# Fitting a nanobody to a bacterial RNA-binding protein

The target is a protein from Alphaproteobacteria, annotated as a tRNA synthetase RNA-binding protein. The binding site lies mostly on its strands, where hydrophobic side chains sit among polar and charged ones, and extends into nearby loops.

Target sequence: MAEDAPERIRIDKWLWHARFCKTRGLAQELVQGKRVRVNGLRVEKPGRAIGPGDVLTLRIGADTRLVRVLGCGTRRGPASEAQELYELVEAGA

Starting nanobody sequence: QLQLVESGGGLVQAGGSMRLSCAASRNVETLDGGWHRQAPGKQRELVAKIFFRNPYYADSVKGRFTISRDNTKNTVYLQMNSLKVEDTAVYYCAAEDHLTDEDYWGQGTQVTVSS

Predicted structure:
């Protein structure tokens, strides 16, 4: 019970919780490969803390997405639970 | 195909205030909006950026400048207080699309701070 819904967690753990990456190792590689921005700033440290309200730019494969963090979760749950951790931000017209 | 037009520049005495505006030709809510400046003989430098509700400031302007945006007017603002002679520069509005890696620039507005 000590880790219920933390206010901030490492970005590599968050990417894994939210199912953007299948493993923590892949999440670490994504961040270290400069494929992630937090609030517009490129980050390289997988241990960078993030939490609700942060806007991430995620370049995974050929796709780039803006997501707003809604929660950190307590585990890597099923897809429906993971989707509650963020909302997609659509590009302006 | 985004056009940015700066306004609000001019001459001001040291210690004074000035507000710059950057009007965009379309909605820029998802873009990283900002201001850069270039003084004579120097390289262009970042002054401030705002991405959604998250501002960033260069150390040289923290506490004196405030960046904001009004998405209903497609406009980004830079409020400059406690101006110093060393703030004299051409100020450029910029918008960065992190989804496409495209950058957009205005033509610049001169800010001159006299002692």
């Amino acid at each position: 019970m000590a880790e219920d819904a933390p206010e901030r967690i490492r970005i590599d753990k968050w990417l894994w919780h939210a199912r953007f990456c299948k493993t923590r190792g892949l999440a670490q590689e994504l961040v270290q490969g400069k494929r992630v921005r937090v609030n517009g700033l490129r980050v390289e440290k997988p241990g960078r803390a993030i939490g609700p309200g942060d806007v991430l730019t995620l370049r995974i494969g050929a796709d780039t997405r803006l997501v707003r963090v809604l929660g950190c979760g307590t585990r890597r749950g099923p897809a429906s639970e993971a989707q509650e951790l963020y909302e997609l931000v659509e590009a302006g017209a | 195909q985004l056009q940015l037009v700066e306004s609000g520049g001019g001459l001001v005495q040291a210690g004074g205030s000035m507000r710059l505006s950057c009007a965009a030709s379309r909605n820029v809510e998802t873009l990283d909006g900002g201001w850069h400046r270039q003084a004579p003989g120097k390289q262009r430098e970042l002054v401030a950026k705002i991405f959604f509700r998250n501002p960033y400031y260069a150390d040289s302007v923290k506490g004196r400048f405030t960046i904001s945006r009004d998405n209903t007017k497609n406009t980004v603002y830079l409020q400059m207080n406690s101006l110093k002679v060393e703030d004299t520069a051409v100020y450029y509005c910029a918008a960065e699309d992190h989804l496409t890696d495209e950058d957009y620039w205005g033509q610049g507005t001169q800010v001159t701070v006299s002692s």

Numbering is sequential along each chain and follows no antibody scheme. All structures and outcomes here are computed predictions, plausible but untested by experiment.

At the start, the binder's CDR2 loop rests Phe51 and Phe52 against target Val55. In CDR3, His98 meets target Arg37 and Leu99 lies along target Thr64 to Leu66, while Thr30 in CDR1 reaches target Ala91 and Gly92. Each variant is made from, and compared with, the working design, meaning the best one so far.

## CDR3 and CDR2 across the strands

What does H98F do in the binder's CDR3?

Prediction: It is expected to hurt badly. His98 hydrogen-bonds to target Arg37 and rests against Thr57, whereas the variant has no reliable pose. Phenylalanine keeps a ring but lacks the nitrogens, suggesting that polarity or size matters here.

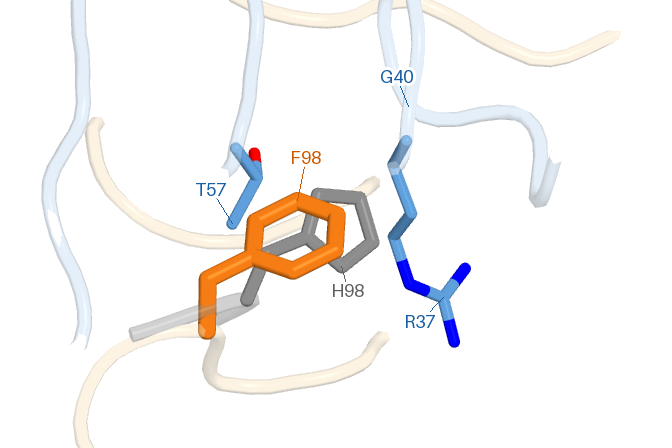
H98F beside target Arg37, Gly40 and Thr57, with the old side chain in gray, the new one in orange and target residues in blue. Only one of the repeated predictions is pictured each time, with dashes for its possible hydrogen bonds; some don't hold up in repeat predictions, and the text doesn't count them.

How do H98Y and L99I fare alongside L31D in CDR1?

Prediction: The calculation strongly disfavors them and cannot place the binder with confidence. Tyrosine can hydrogen-bond but may be too long for the space beside target Arg37. Leu31 has no steady target contact to lose, though any of the three mutations could contribute.

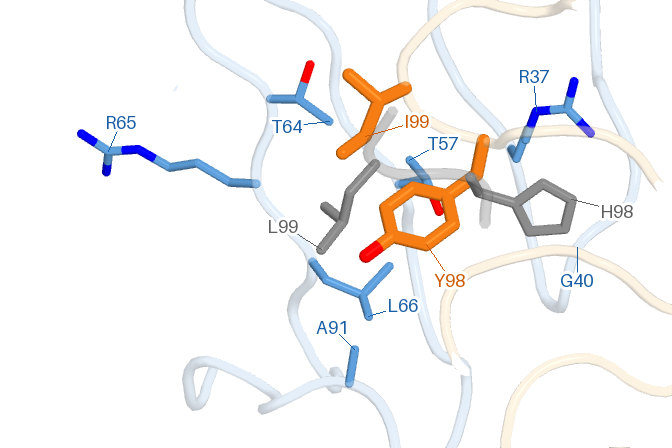
H98Y and L99I near target Arg37, Thr57, Thr64 and Leu66.

What if N27G in CDR1 joins F51V and N54R in CDR2?

Prediction: Expected affinity is far lower, and the binding geometry becomes uncertain. Asn27 only grazes the target, but Phe51 covers target Asn39, Gly40 and Val55, and Asn54 hydrogen-bonds to Asn39. Disturbing both CDR2 contacts is a plausible cause.

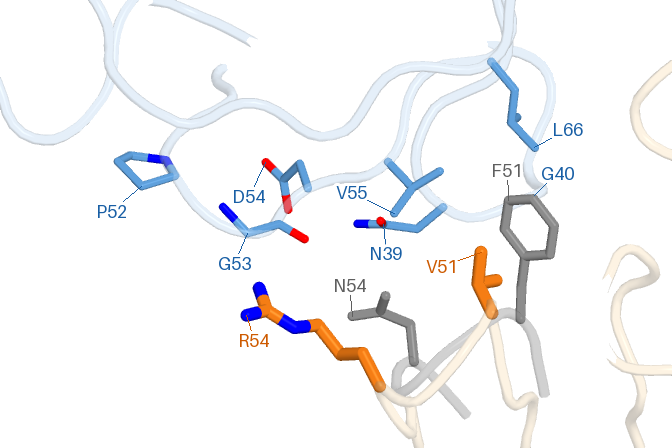
F51V and N54R near target Asn39, Gly40 and Val55.

## Around target Glu90 and Asn39

What follows from T100R in CDR3?

Prediction: It is predicted to stabilize the complex and enters the working design. Thr100 has no steady partner, while the longer, positive arginine forms a salt bridge with target Glu90, the likely source of the gain. Binder Leu99 also gains contact with Glu90, and Thr30 hydrogen-bonds to it while leaving target Ala91.

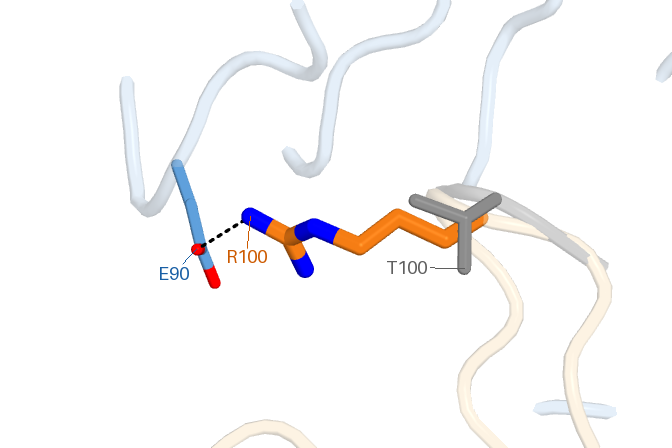
T100R beside target Glu90.

How does the complex respond to T30E with F51L?

Prediction: The pair is expected to destabilize it greatly, and no dependable pose emerges. Thr30's hydrogen-bond partner, target Glu90, could repel a glutamate. Leucine may also cover target Val55 and Leu66 less well than Phe51 does, but the two effects cannot be separated.

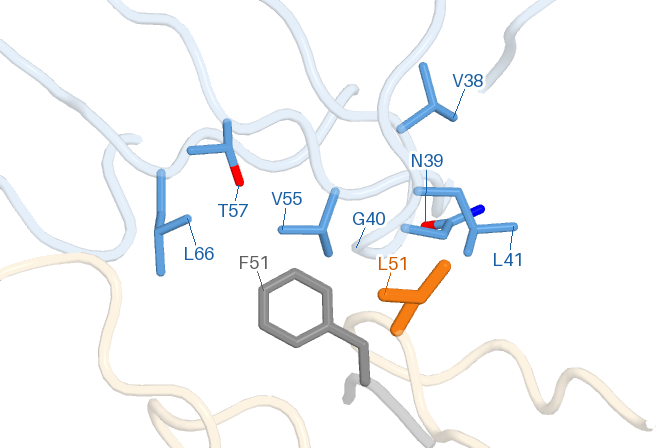
F51L laid onto the earlier design's pose, near target Asn39, Gly40, Val55 and Leu66.

What about N54F together with L99I?

Prediction: Modelled affinity is higher, so both carry forward. Phe54 gives up the hydrogen bond to target Asn39 but still lies against it. Ile99 keeps target Thr64, Leu66 and Glu90 while losing Arg65, Ala91 and Gly92. These contacts do not explain the gain, and neither mutation can take sole credit.

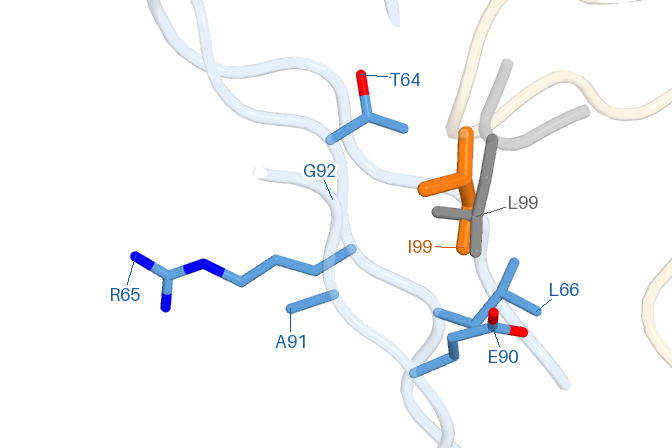
L99I among target Thr64, Arg65, Leu66 and Glu90.

What happens with F52E, H98D and the reversal I99L?

Prediction: This variant is heavily disfavored by the calculation and has no settled placement. Phe52 sits on target Val55 and Val89, hydrophobic partners that probably suit a carboxylate poorly. Any attraction between Asp98 and target Arg37 is not enough to rescue the combination.

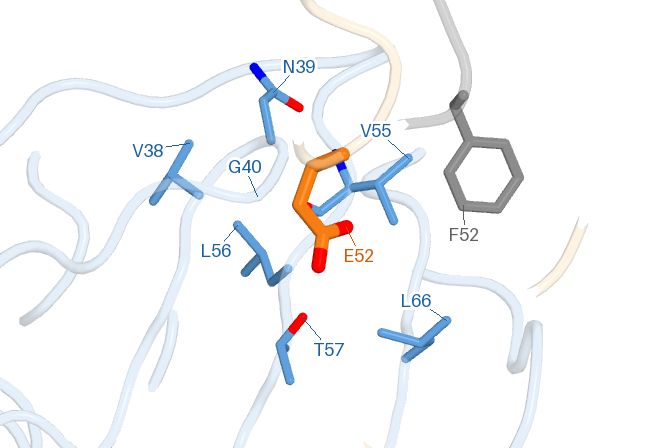
F52E overlaid on the earlier design's pose, near target Val55, Thr57 and Leu66.

How do the CDR1 mutations E29R and D32E compare with the working design?

Prediction: They are expected to help, and both are kept. Glu29 has no steady contact, whereas Arg29 comes near the like-charged target Arg68. Glu32, like the aspartate before it, only brushes target Arg37 and Gly40. The contacts offer no clear reason for the improvement.

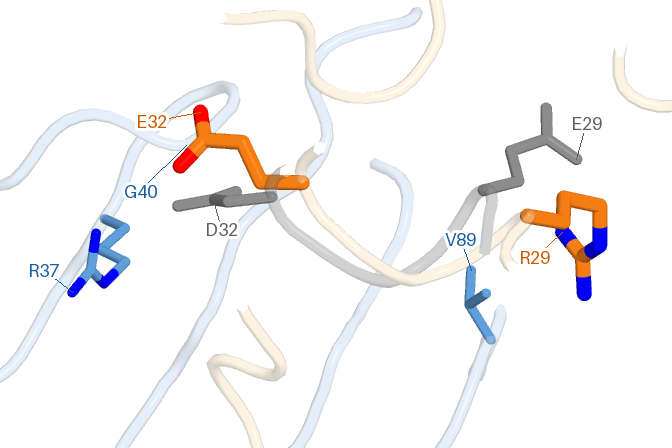
D32E and E29R with target Arg37, Gly40 and Val89.

## The surface at target Val55 and Leu66

What does F51W do on its own?

Prediction: Computed affinity drops sharply. Phe51 fits against target Asn39, Gly40, Val55 and Leu66, and with tryptophan the binder cannot be placed reliably. Being aromatic is evidently not enough, and the double ring may be too large.

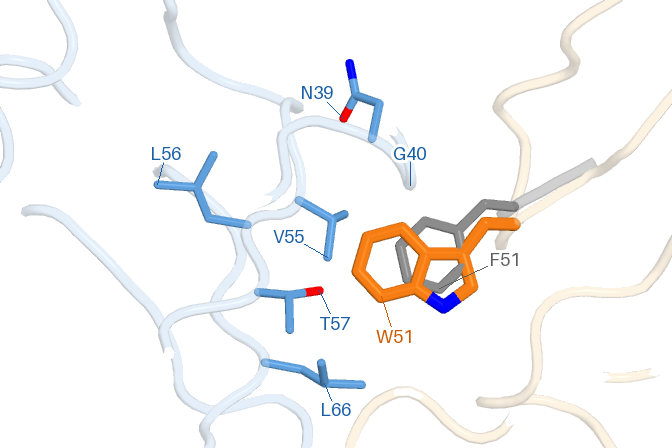
F51W against target Asn39, Gly40, Val55 and Leu66.

What comes of combining F52W, F54R and I99S?

Prediction: They are predicted to destabilize the complex severely, leaving its geometry unresolved. The mutations enlarge the ring on target Val55, Leu66 and Val89, put a charge by Asn39, and shrink the side chain on Thr64. Any of these could spoil the fit.

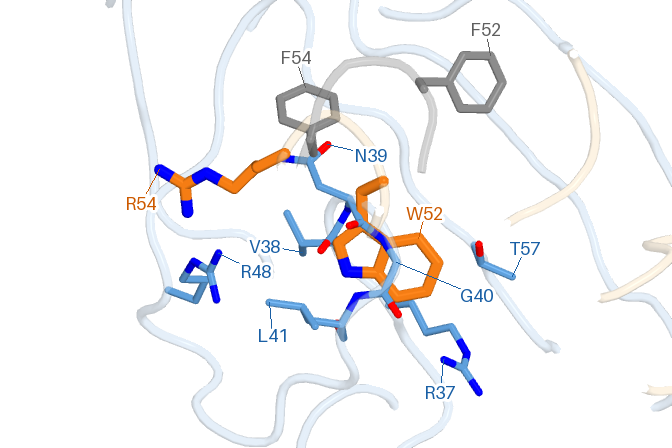
F52W and F54R laid onto the earlier design's pose, near target Arg37, Asn39 and Leu41.

How does the single mutation F51T fare?

Prediction: It is expected to hurt greatly, and no trustworthy pose remains. Small, polar threonine probably cannot span the surface from target Asn39 to Leu66 as the phenyl ring does.

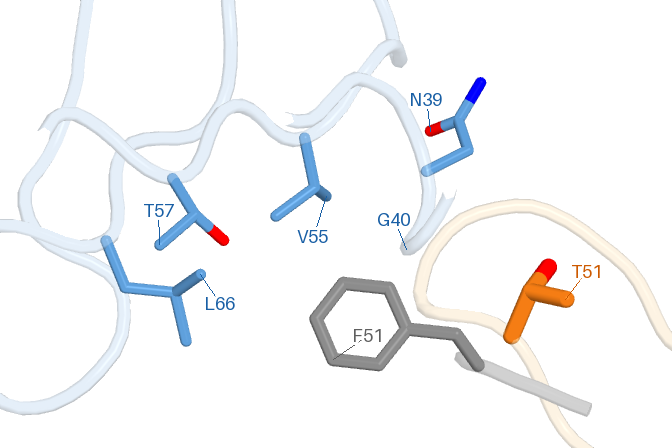
F51T beside target Asn39, Gly40, Val55 and Leu66.

And F51Y paired with I99V?

Prediction: The calculation strongly disfavors the pair, with no clear binding arrangement. Tyrosine adds a hydroxyl that may lack room or a partner near target Val55, while valine trims the side chain resting on target Thr64 and Leu66. Either small change could be responsible.

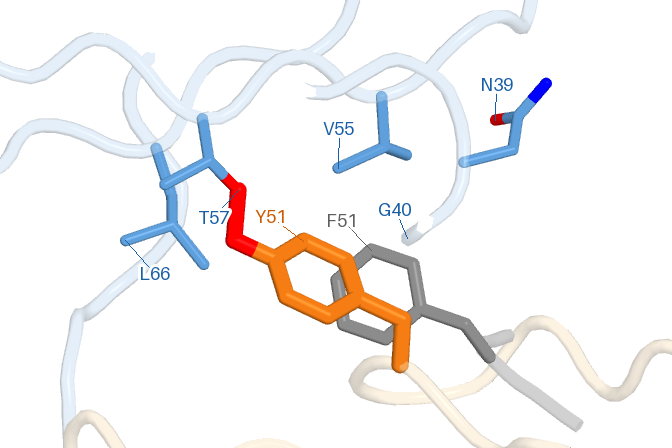
F51Y near target Asn39, Val55, Thr57 and Leu66.

What is the effect of F52I with H98W?

Prediction: Modelled affinity is much lower, and the new contacts are too uncertain to read. Isoleucine may not reproduce Phe52's fit on target Val55, Leu66 and Val89, and tryptophan may crowd target Arg37, where His98 rests.

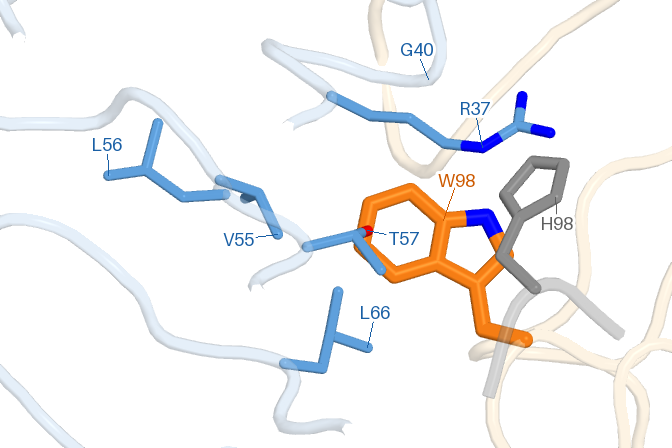
H98W overlaid on the earlier design's pose, near target Arg37, Gly40 and Thr57.

## CDR3 between target Arg37 and Gly92

What happens when R100W comes with E32D and G33L in CDR1?

Prediction: The calculation favors this variant, which becomes the working design. Trp100 lies against target Gly92 and binder Ile99 gains target Ala91, while target Glu90 loses both the Arg100 salt bridge and the Thr30 hydrogen bond. Asp32 only skims target Gly40, and binder position 33 has no steady contact before or after. New packing may outweigh the lost polar bonds, though the CDR1 mutations could also act through loop shape.

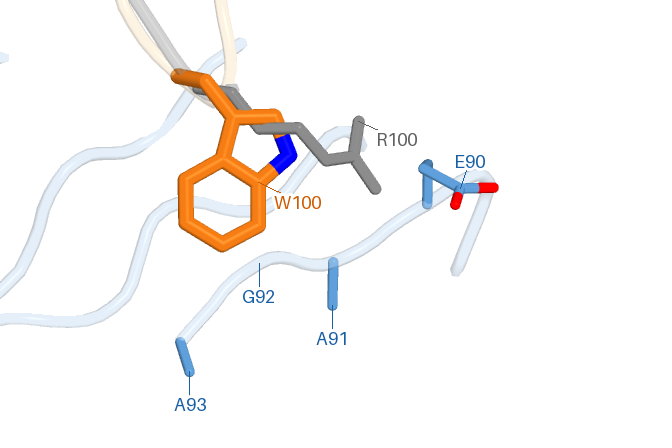
R100W beside target Glu90, Ala91, Gly92 and Ala93.

What do H98T and W100M do together?

Prediction: Expected affinity is lower, so neither is kept. Thr98 still touches target Arg37, but its hydrogen bond goes to target Thr57 instead. Met100 has no steady contact in place of tryptophan's with target Gly92. Either change may explain the decline, which occurs even though binder Lys49 is no longer near the like-charged Arg37.

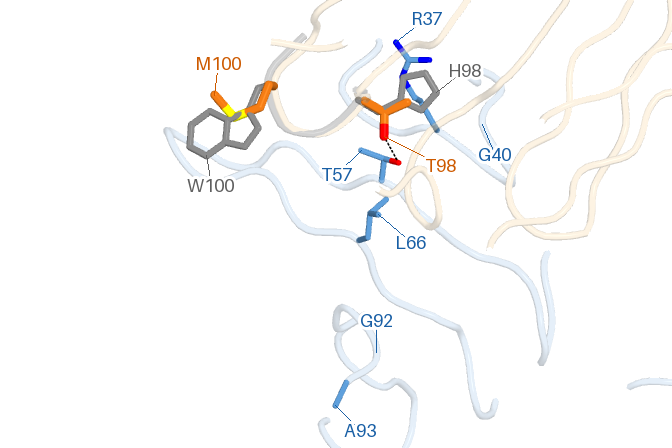
H98T and W100M with target Arg37, Thr57 and Gly92.

## From target Asn39 to the strand surface

What does F54L do by itself in CDR2?

Prediction: It is expected to destabilize the complex markedly. Phe54 lies on target Asn39, and the leucine variant finds no convincing pose. Since asparagine also supports a pose here, a flat group against the target's amide may matter more than hydrophobicity.

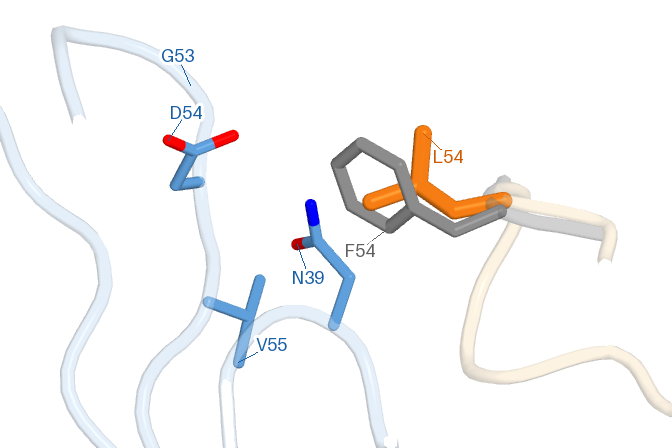
F54L near target Asn39, Gly53, Asp54 and Val55.

How do T30Y, F54V and I99Y fare as a set?

Prediction: They are expected to hurt severely, leaving the binder's position in doubt. Thr30 and Ile99 both touch target Leu66, where two tyrosines may be too bulky. Valine also removes the flat face that meets target Asn39.

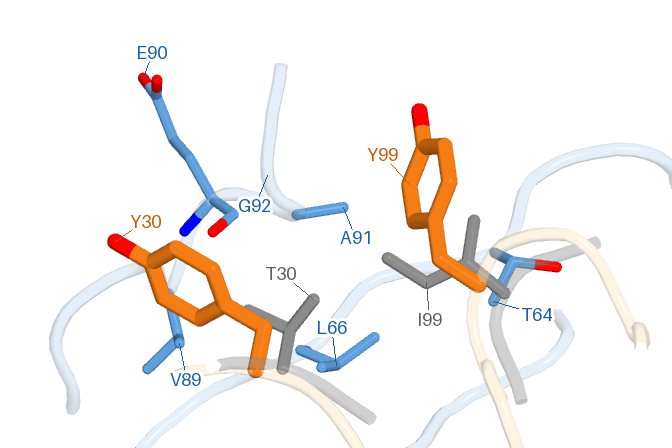
T30Y and I99Y around target Thr64, Leu66, Glu90 and Ala91.

What if T30I is paired with F52Q?

Prediction: Computed affinity is far lower. Ile30 keeps target Leu66 and adds Ala91, which binder Ile99 loses, and binder Arg29 moves near the positive target Arg68. Gln52 retains target Val55 but loses Leu66 and Val89. That lost hydrophobic cover is a likely cause, though the pair does not isolate it.

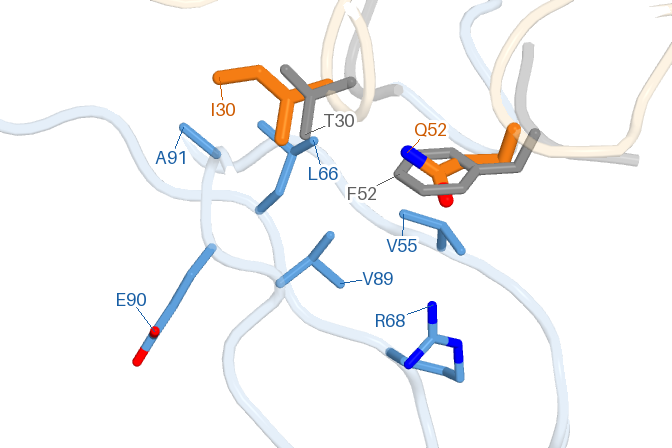
F52Q and T30I with target Val55, Leu66, Val89 and Ala91.

What results from F51H with H98E?

Prediction: The calculation disfavors them by a wide margin and gives no firm pose. Histidine brings polarity to Phe51's place on target Val55 and Leu66, which may be costly. Glutamate could in principle replace His98's hydrogen bond to target Arg37 with a salt bridge, but no such benefit is apparent.

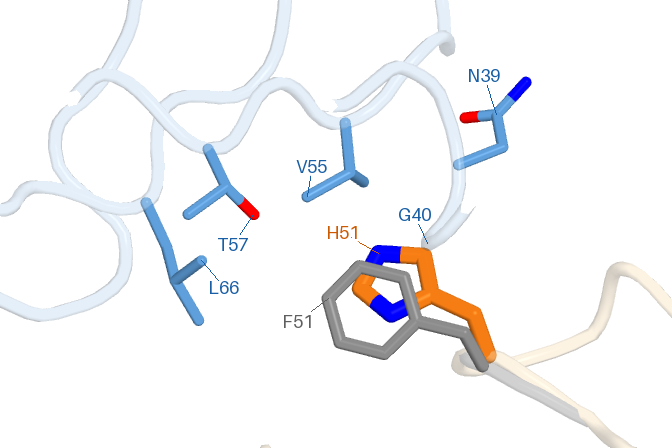
F51H laid onto the earlier design's pose, near target Asn39, Gly40, Val55 and Leu66.

## The whole interface

The best design overall differs from the start by E29R, G33L, N54F, L99I and T100W. Its predicted affinity is far higher, and its interface is modelled with confidence.

Its sequence is: QLQLVESGGGLVQAGGSMRLSCAASRNVRTLDLGWHRQAPGKQRELVAKIFFRFPYYADSVKGRFTISRDNTKNTVYLQMNSLKVEDTAVYYCAAEDHIWDEDYWGQGTQVTVSS

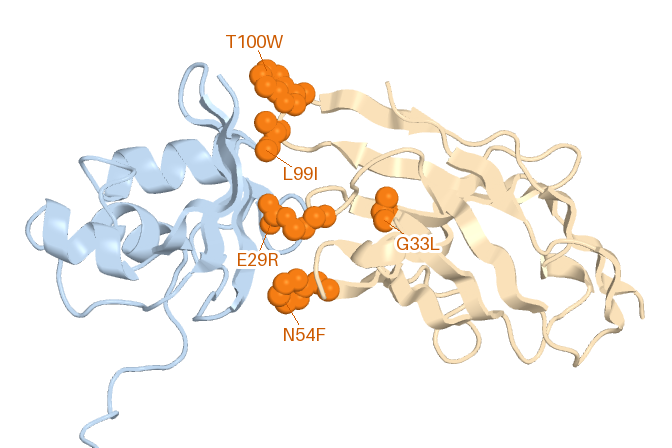
The whole final complex, with the target in pale blue, the binder in pale orange and side chains that differ from the start as orange spheres.

The predictions favor a binder with phenylalanines at positions 51 and 52, covering target Val55 and Leu66. The case for Phe51 is firmer, since both a larger and a smaller replacement are strongly disfavored on their own, whereas Phe52 changes only in combinations. Position 54 appears to need a flat side chain against target Asn39, and position 98 does best with histidine, a compact polar ring beside target Arg37.

Around this core, the favored design sets Thr30 and Ile99 on target Leu66, Tyr56 on target Leu41 and Trp100 on target Gly92, while Arg29 now forms a salt bridge with target Glu90. Position 100 accepts different chemistries, with both arginine and tryptophan reaching the target.

The predictions argue against resizing the rings at binder positions 51 and 52 or making them polar, and against leucine at 54 or larger aromatics at 98. They also give no support to placing an acid at 98 simply because the target offers an arginine nearby.